# Editing an antibody against TfoX

The target is the bacterial competence protein TfoX.

Target sequence: MKNLGPKSREWLASVGVHSWDDVARLGVVETYKMVKEAYPEKVTLNMLYGLQAGLLEIPWNELPQDIKDELKRQVEEM

Starting antibody Fv, each chain numbered sequentially: VH: DVKLQESGGGLVQPGGSLKLSCAASGFTFSSYAMSWVRQTPEKRLEWVAYISADGGKTYYPDTVKGRFTISRDNAKNTLYLQMNSLKEDTAMYYCARVLTPAVHILAMAVWGAGTTVTVSS VL: DIQMTQSPSSLSASLGGKVTITCKASQDINKYLAWYQHKPGKGPRLLIHYASTLRPGIPSRFSGSGSGRDYSFSISNLEPEDIATYYCLQFYDLYTFGGGTKLEIK

This is the structural model for those sequences.
């Protein structure tokens, strides 16, 4: 998985996510929940934003704020 | 290889109906929102229908609302466009996939080569 | 409904030159704008998304910029393969394409 650090790749792999196609198939919110459940003290909202930015092929610091806000809202609805 | 292939175009009389199909391969079809876009004889591109990945949300511009129905069969990796009450709808029709799954409507990144619909008496 | 005004409708330019195409939105679209290249017999090709982000594999001689209502697209070092029609697309509120710009190389 390009553009992810080795720890993020390790955490994703531990829940069965090995590629951007896996993230696309599961969805960003669901992928985040799986990794957050496995590593609750390590995984932050930056992982959520990084997953979406990675699928969009943009730098994570260029992810539009309204997309960040909607991602956060969907995660918090649970 | 990610691929979209449209079919079902042809010649149809005004007031007639036609159903287009789009076969998808090379990606997880059920994860992506899809659209139909047409190019008119005047070379304008017009979006005509959108469907969410699970099929639960659809959108249409006013020009086709009530006449066109987008649908999908995720088990068959196929997108459809039912076109009824055809009138000024002559165009090349493209099947298109959004760039990626996201919480927001996105630009379309993967397109088929198109299928031609001609409405003529 | 968001209207997109694309200018010019046609261009003629020399090989190696530079062209600029503009799109103006009827309201602020927050950089939710894409640029497409369309050649006969093929589906449109996404060149730029989010106003300025070049897609992987697209040559760097293509560029985009803008914000708010006003957006620009440029091709430098024009090559024969750039003969095409170019379209902007807003995706802030559903979809609206600009009217297109037919580029010819003289």

Every structure and outcome here comes from computational prediction, not from experiment.

## 1. What does heavy-chain Ala102Pro + light-chain Arg55Lys do?

The pair is predicted to be deleterious against the starting design, which remains the reference, meaning the best design so far. Heavy-chain Ala102 only grazes target Gln52, while light-chain Arg55 forms a salt bridge with target Glu57. The variant cannot be placed reliably, so contacts do not explain the decline.

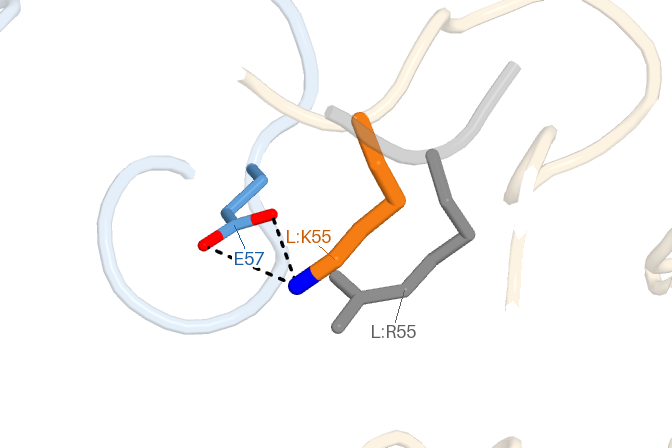
Light-chain Arg55Lys near target Glu57, with the old side chain gray, the new one orange and the target blue. These views use one predicted model apiece and draw its polar contacts as dashes; the text follows the consensus of the predictions, so the two can differ.

## 2. How does heavy-chain Thr28Trp + light-chain Asn30Glu fare?

This step is predicted to be strongly deleterious. Heavy-chain Thr28 rests against target Arg25, and light-chain Asn30 brushes target Asp66. Tryptophan may be too bulky, or glutamate may repel the aspartate, but there is no dependable structure to check.

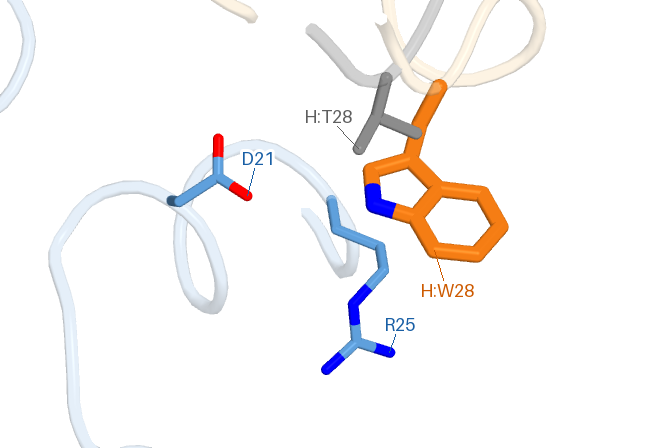
Heavy-chain Thr28Trp with target Asp21 and Arg25.

## 3. What about heavy-chain Thr100Leu + light-chain Tyr50His?

The prediction is strongly deleterious. Heavy-chain Thr100 lies against target Leu55 and Leu56, and light-chain Tyr50 against target Leu56 and Pro64. The variant's placement is uncertain: leucine might fit poorly, or histidine might cover this nonpolar surface less well.

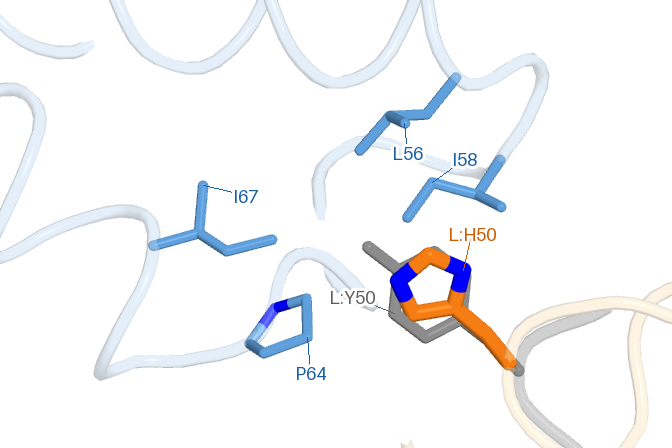
Light-chain Tyr50His with target Leu56, Ile58, Pro64 and Ile67.

## 4. What does heavy-chain Thr100Tyr do alone?

It is predicted to be strongly deleterious, and no clear binding arrangement emerges. The space that threonine fills beside target Leu55 and Leu56 probably cannot take an aromatic ring.

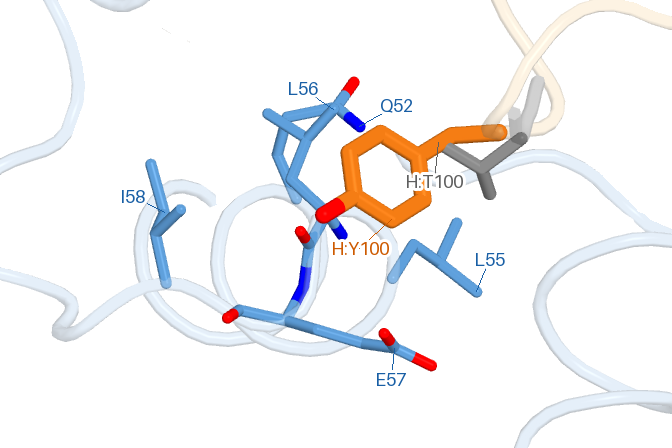
Heavy-chain Thr100Tyr overlaid on the reference pose, with target Gln52, Leu55 and Leu56.

## 5. How does heavy-chain Val103Glu + light-chain Tyr50Asp compare?

Together they are predicted to be strongly deleterious. Heavy-chain Val103 touches target Glu70, Leu71 and Gln74, so glutamate there could meet a like charge. Aspartate would meanwhile replace the light-chain ring covering target Leu56 and Pro64. With no trustworthy model of the variant, either could be responsible.

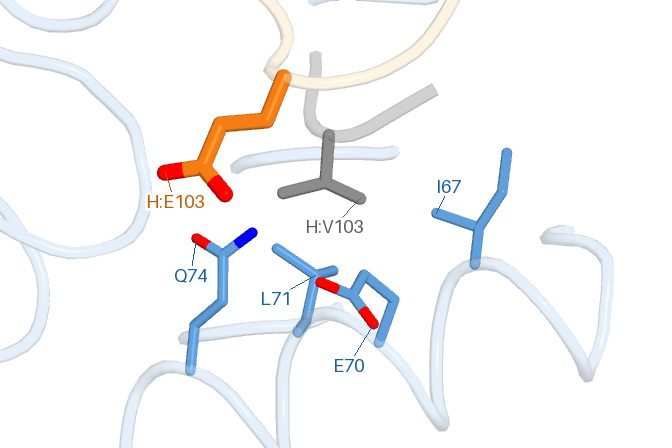
Heavy-chain Val103Glu overlaid on the reference pose, with target Ile67, Glu70, Leu71 and Gln74.

## 6. What follows from heavy-chain Ala102His?

The edit is predicted to be deleterious. Alanine makes only glancing contact with target Gln52, and the histidine variant has no reliable pose. The ring may be hard to accommodate in this loop, CDR-H3.

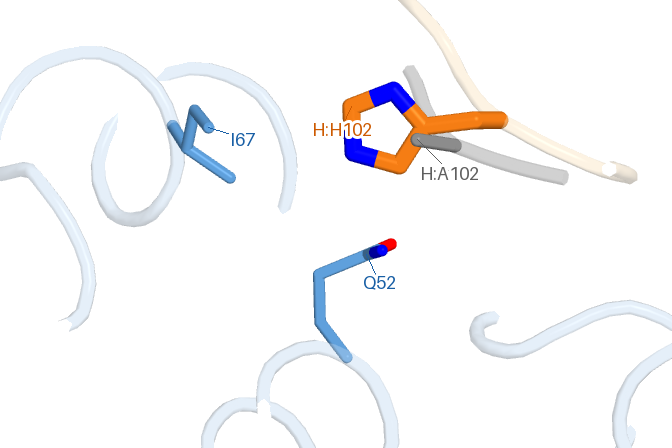
Heavy-chain Ala102His with target Gln52 and Ile67.

## 7. What does heavy-chain Thr28Ala + light-chain Tyr50Asp bring?

A strongly deleterious effect is predicted, and the complex is poorly defined. Alanine trims the heavy-chain side chain that meets target Arg25, while aspartate again puts charge beside target Leu56 and Pro64. Both steps containing Tyr50Asp fare badly, which casts suspicion on it without isolating it.

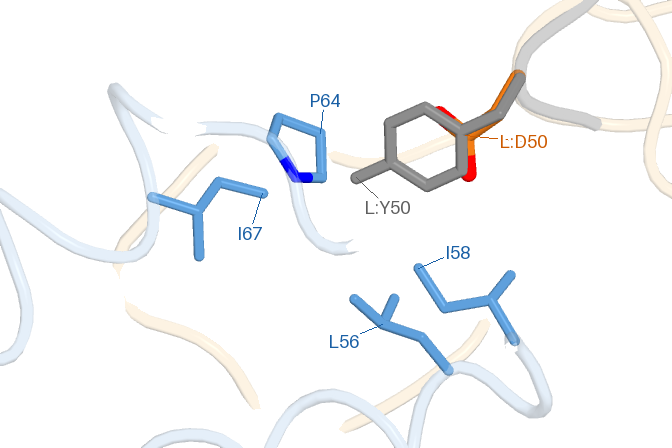
Light-chain Tyr50Asp overlaid on the reference pose, with target Leu56, Ile58, Pro64 and Ile67.

## 8. How about heavy-chain Ser31Asn + light-chain Tyr32Asp?

This pair is predicted to be strongly deleterious. Heavy-chain Ser31 hydrogen-bonds to the backbone of target Ala24. Light-chain Tyr32 leans on target Pro64 and Asp66, hydrogen-bonding to the latter. An aspartate there could turn attraction into repulsion, though the variant's geometry is unresolved.

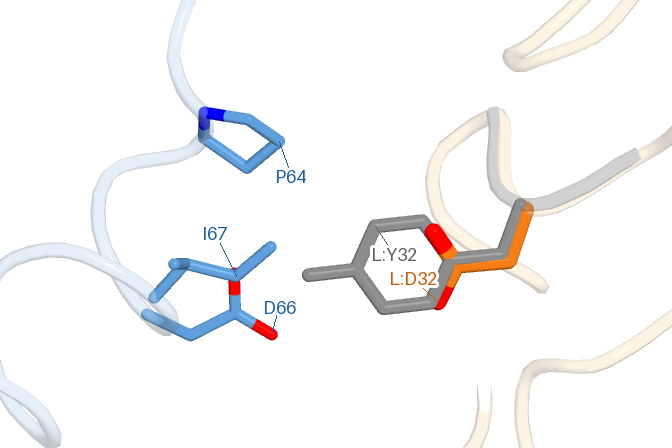
Light-chain Tyr32Asp overlaid on the reference pose, with target Pro64, Asp66 and Ile67.

## 9. What happens with heavy-chain Ala102Asn?

It is predicted to be neutral, so the starting design is still the reference. Where alanine skims target Gln52, asparagine hydrogen-bonds to the backbone of target Val28 and, through its own backbone, to target Gln74.

Neighboring loop residues also gain hydrogen bonds, but heavy-chain Val103 leaves target Glu70, Leu71 and Gln74 for Ile67. Gains and losses plausibly cancel.

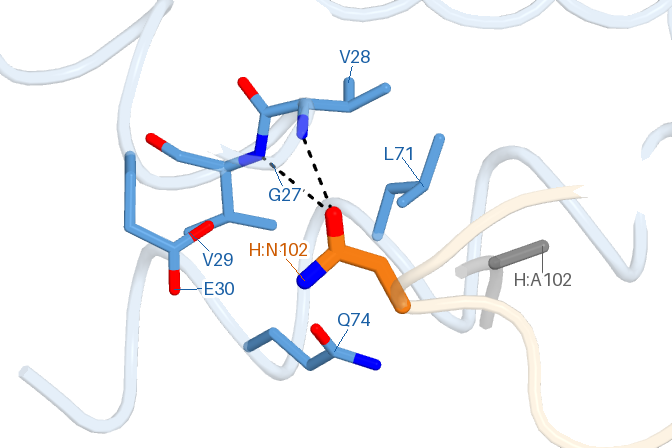
Heavy-chain Ala102Asn, with the old binder overlaid on the new pose, near target Val28, Leu71 and Gln74.

## 10. How does heavy-chain Thr100Met + His104Tyr turn out?

The combination is predicted to be strongly deleterious. Both edits enlarge residues already touching the target, Thr100 at target Leu55 and Leu56, and His104 at target Ile67. Crowding is a reasonable guess, but the new contacts cannot be established.

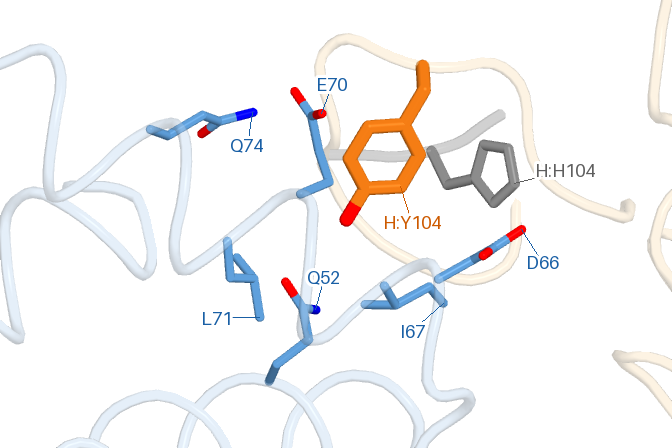
Heavy-chain His104Tyr with target Asp66, Ile67, Glu70 and Leu71.

## 11. What comes of heavy-chain Leu106Asp + light-chain Thr53Ile?

This step is predicted to be beneficial and becomes the reference. Light-chain Ile53 keeps threonine's contact with target Ile58 and also reaches Glu62, suggesting that a larger nonpolar side chain suits this spot. Heavy-chain Asp106 retains little of leucine's contact with target Leu56.

Elsewhere, heavy-chain Thr28 gains hydrogen bonds to target Asp21, while heavy-chain Pro101 and Val103 lose some packing. Neither edit can take the credit alone.

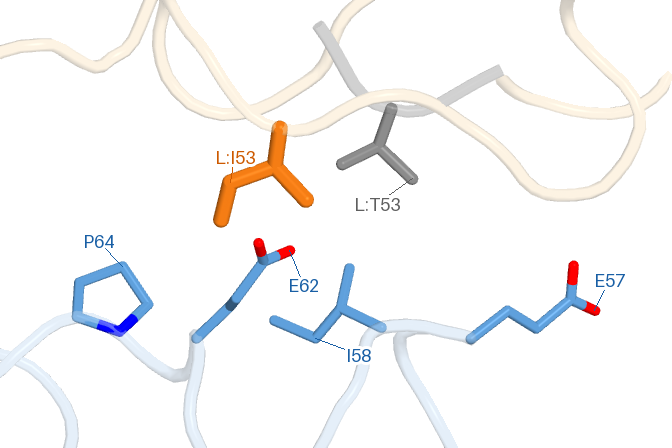
Light-chain Thr53Ile with target Glu57, Ile58, Glu62 and Pro64.

## 12. What does heavy-chain Ser31Glu + light-chain Pro56His do?

The predicted effect is strongly deleterious. Heavy-chain Ser31 now hydrogen-bonds to the backbone of target Asp21 and nestles against Ala24 and Arg25, while light-chain Pro56 meets target Glu57. The variant has no convincing placement; either larger side chain could disturb a close fit.

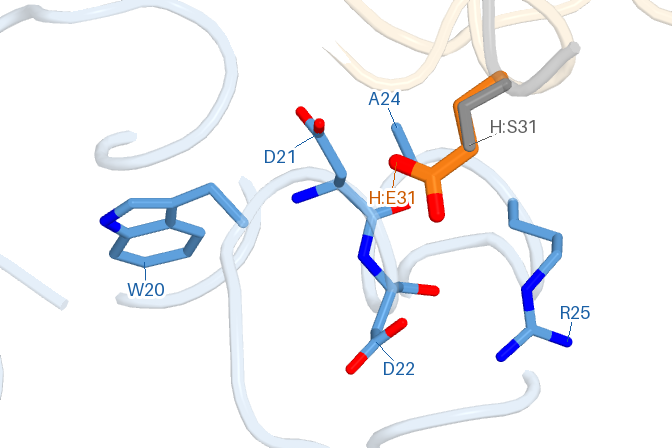
Heavy-chain Ser31Glu overlaid on the reference pose, with target Asp21, Ala24 and Arg25.

## 13. How does heavy-chain Gly56Ser + light-chain Leu94Gly fare?

These edits are predicted to be neutral and are not kept. Neither position touches the target consistently, before or after, which probably explains the tolerance even though heavy-chain Pro101 loses contact with target Leu56.

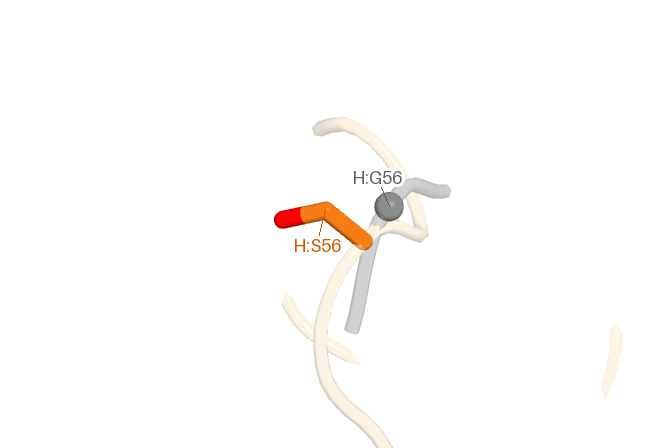
Heavy-chain Gly56Ser, with no target residue close enough to draw.

## 14. What about heavy-chain Ala102Pro + Val103Leu?

The pair is predicted to be beneficial and is carried forward. In the outgoing reference, Ala102 touches target Leu71 and its backbone hydrogen-bonds to target Gln52. Proline sits against target Gln52, Ile67, Glu70 and Leu71, with a backbone hydrogen bond to Gln74. Leu103 keeps valine's contact with target Glu70.

Proline may stiffen the loop while filling this helical surface, although leucine's share cannot be separated.

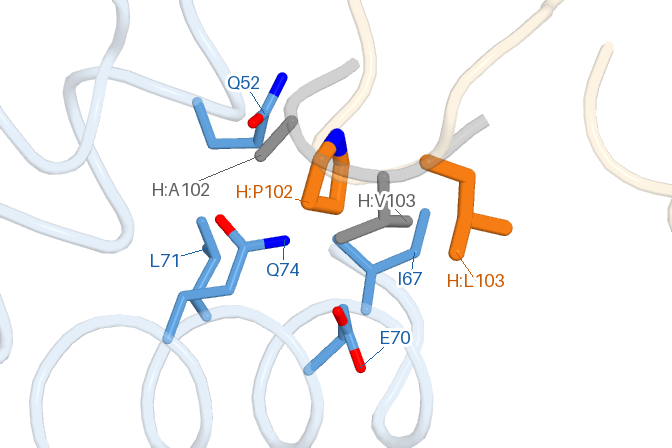
Heavy-chain Ala102Pro + Val103Leu with target Gln52, Ile67, Glu70, Leu71 and Gln74.

## 15. What is the effect of heavy-chain Ser31His?

It is predicted to be strongly deleterious. Histidine preserves serine's hydrogen bond to the backbone of target Asp21 and its contacts with Ala24 and Arg25, and adds packing against Asp21. The contacts do not explain the drop, though the site may prefer a small residue.

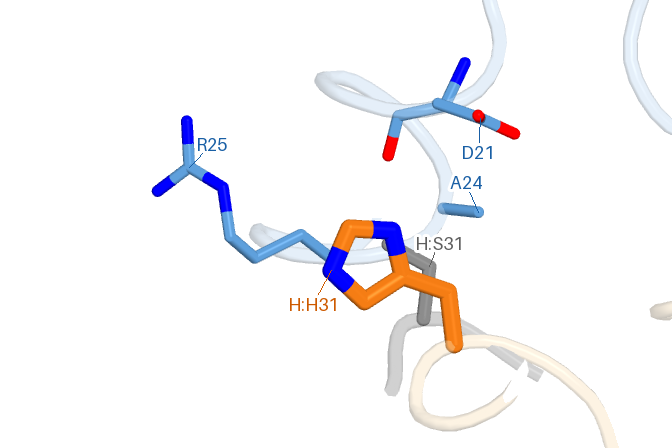
Heavy-chain Ser31His with target Asp21, Ala24 and Arg25.

## 16. How does light-chain Ile53Tyr + Arg55Tyr compare?

The two tyrosines are predicted to be strongly deleterious. Ile53 lies against target Ile58 and Glu62. Arg55 hydrogen-bonds to the backbone of target Leu56 and both packs and pairs its charge with Glu57. Rigid rings may fit badly along this target loop, but the variant's pose is too uncertain to tell.

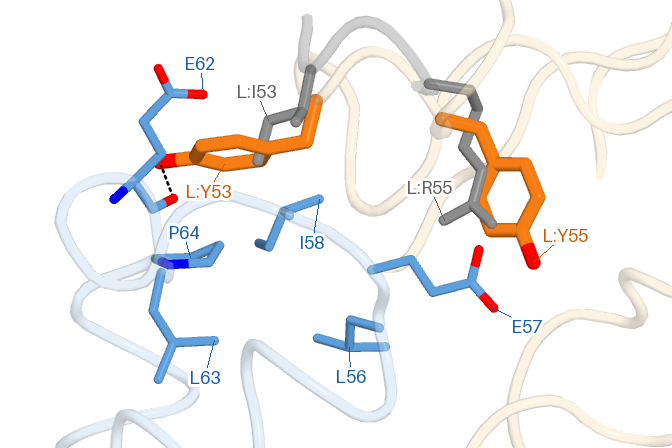
Light-chain Ile53Tyr + Arg55Tyr with target Leu56, Glu57, Ile58 and Glu62.

## 17. What does light-chain Arg55Lys do alone?

It is predicted to be beneficial and joins the reference. Lysine gives up arginine's salt bridge and packing with target Glu57, and hydrogen-bonds to the backbones of both target Leu56 and Glu57. Its compact charged tip may suit those backbone oxygens better.

Both edits from step 1 are now in the reference, which suggests that their effect depends on the surrounding residues.

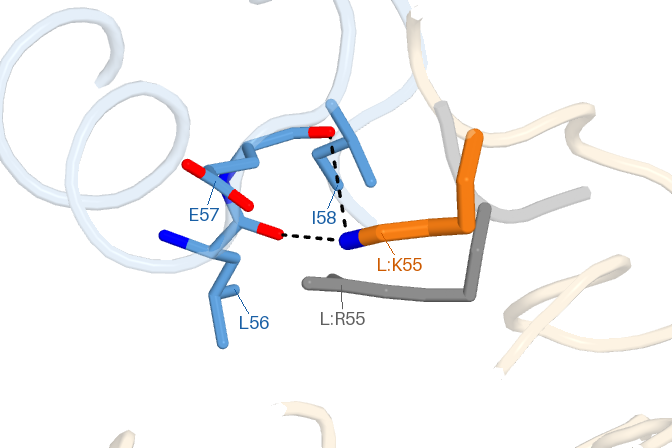
Light-chain Arg55Lys with target Leu56, Glu57 and Ile58.

## What does TfoX want from a binder?

The best design comes from step 17 and is predicted to be far better than the start. It carries heavy-chain Ala102Pro + Val103Leu + Leu106Asp and light-chain Thr53Ile + Arg55Lys.

Final sequence: VH: DVKLQESGGGLVQPGGSLKLSCAASGFTFSSYAMSWVRQTPEKRLEWVAYISADGGKTYYPDTVKGRFTISRDNAKNTLYLQMNSLKEDTAMYYCARVLTPPLHIDAMAVWGAGTTVTVSS VL: DIQMTQSPSSLSASLGGKVTITCKASQDINKYLAWYQHKPGKGPRLLIHYASILKPGIPSRFSGSGSGRDYSFSISNLEPEDIATYYCLQFYDLYTFGGGTKLEIK

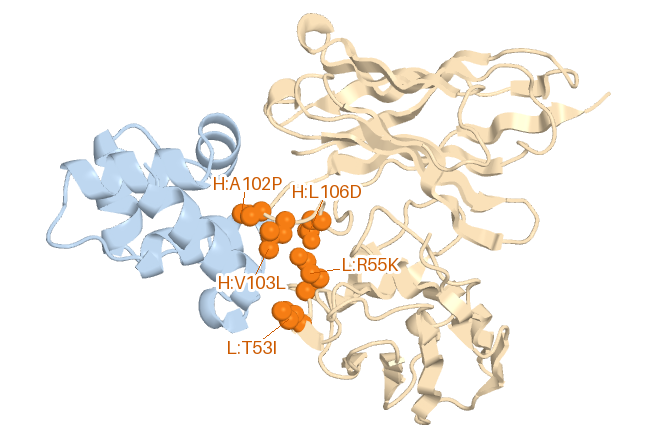
The final complex, with the target pale blue, the binder pale orange and side chains that differ from the start as orange spheres.

The predictions favor close, largely nonpolar cover for target Leu56, Ile58, Pro64, Ile67 and Leu71. Light-chain Tyr50 supplies an aromatic ring, light-chain Ile53 an aliphatic side chain and heavy-chain Pro102 a compact, rigid one, with heavy-chain Leu103 alongside on target Asp66 and Glu70.

Around that core, they favor well-placed hydrogen bonds: light-chain Lys55 to the backbone of target Leu56 and Glu57, light-chain Tyr32 to target Asp66, and heavy-chain Thr28 and Tyr32 to target Asp21.

They also favor keeping heavy-chain positions 31 and 100 small. Single edits argue against aromatic rings there and against histidine at heavy-chain 102. Paired edits warn, less conclusively, against tyrosines at light-chain 53 and 55, and against acidic side chains at light-chain 30, 32 and 50 or heavy-chain 31 and 103, where they would face acidic or nonpolar parts of the target.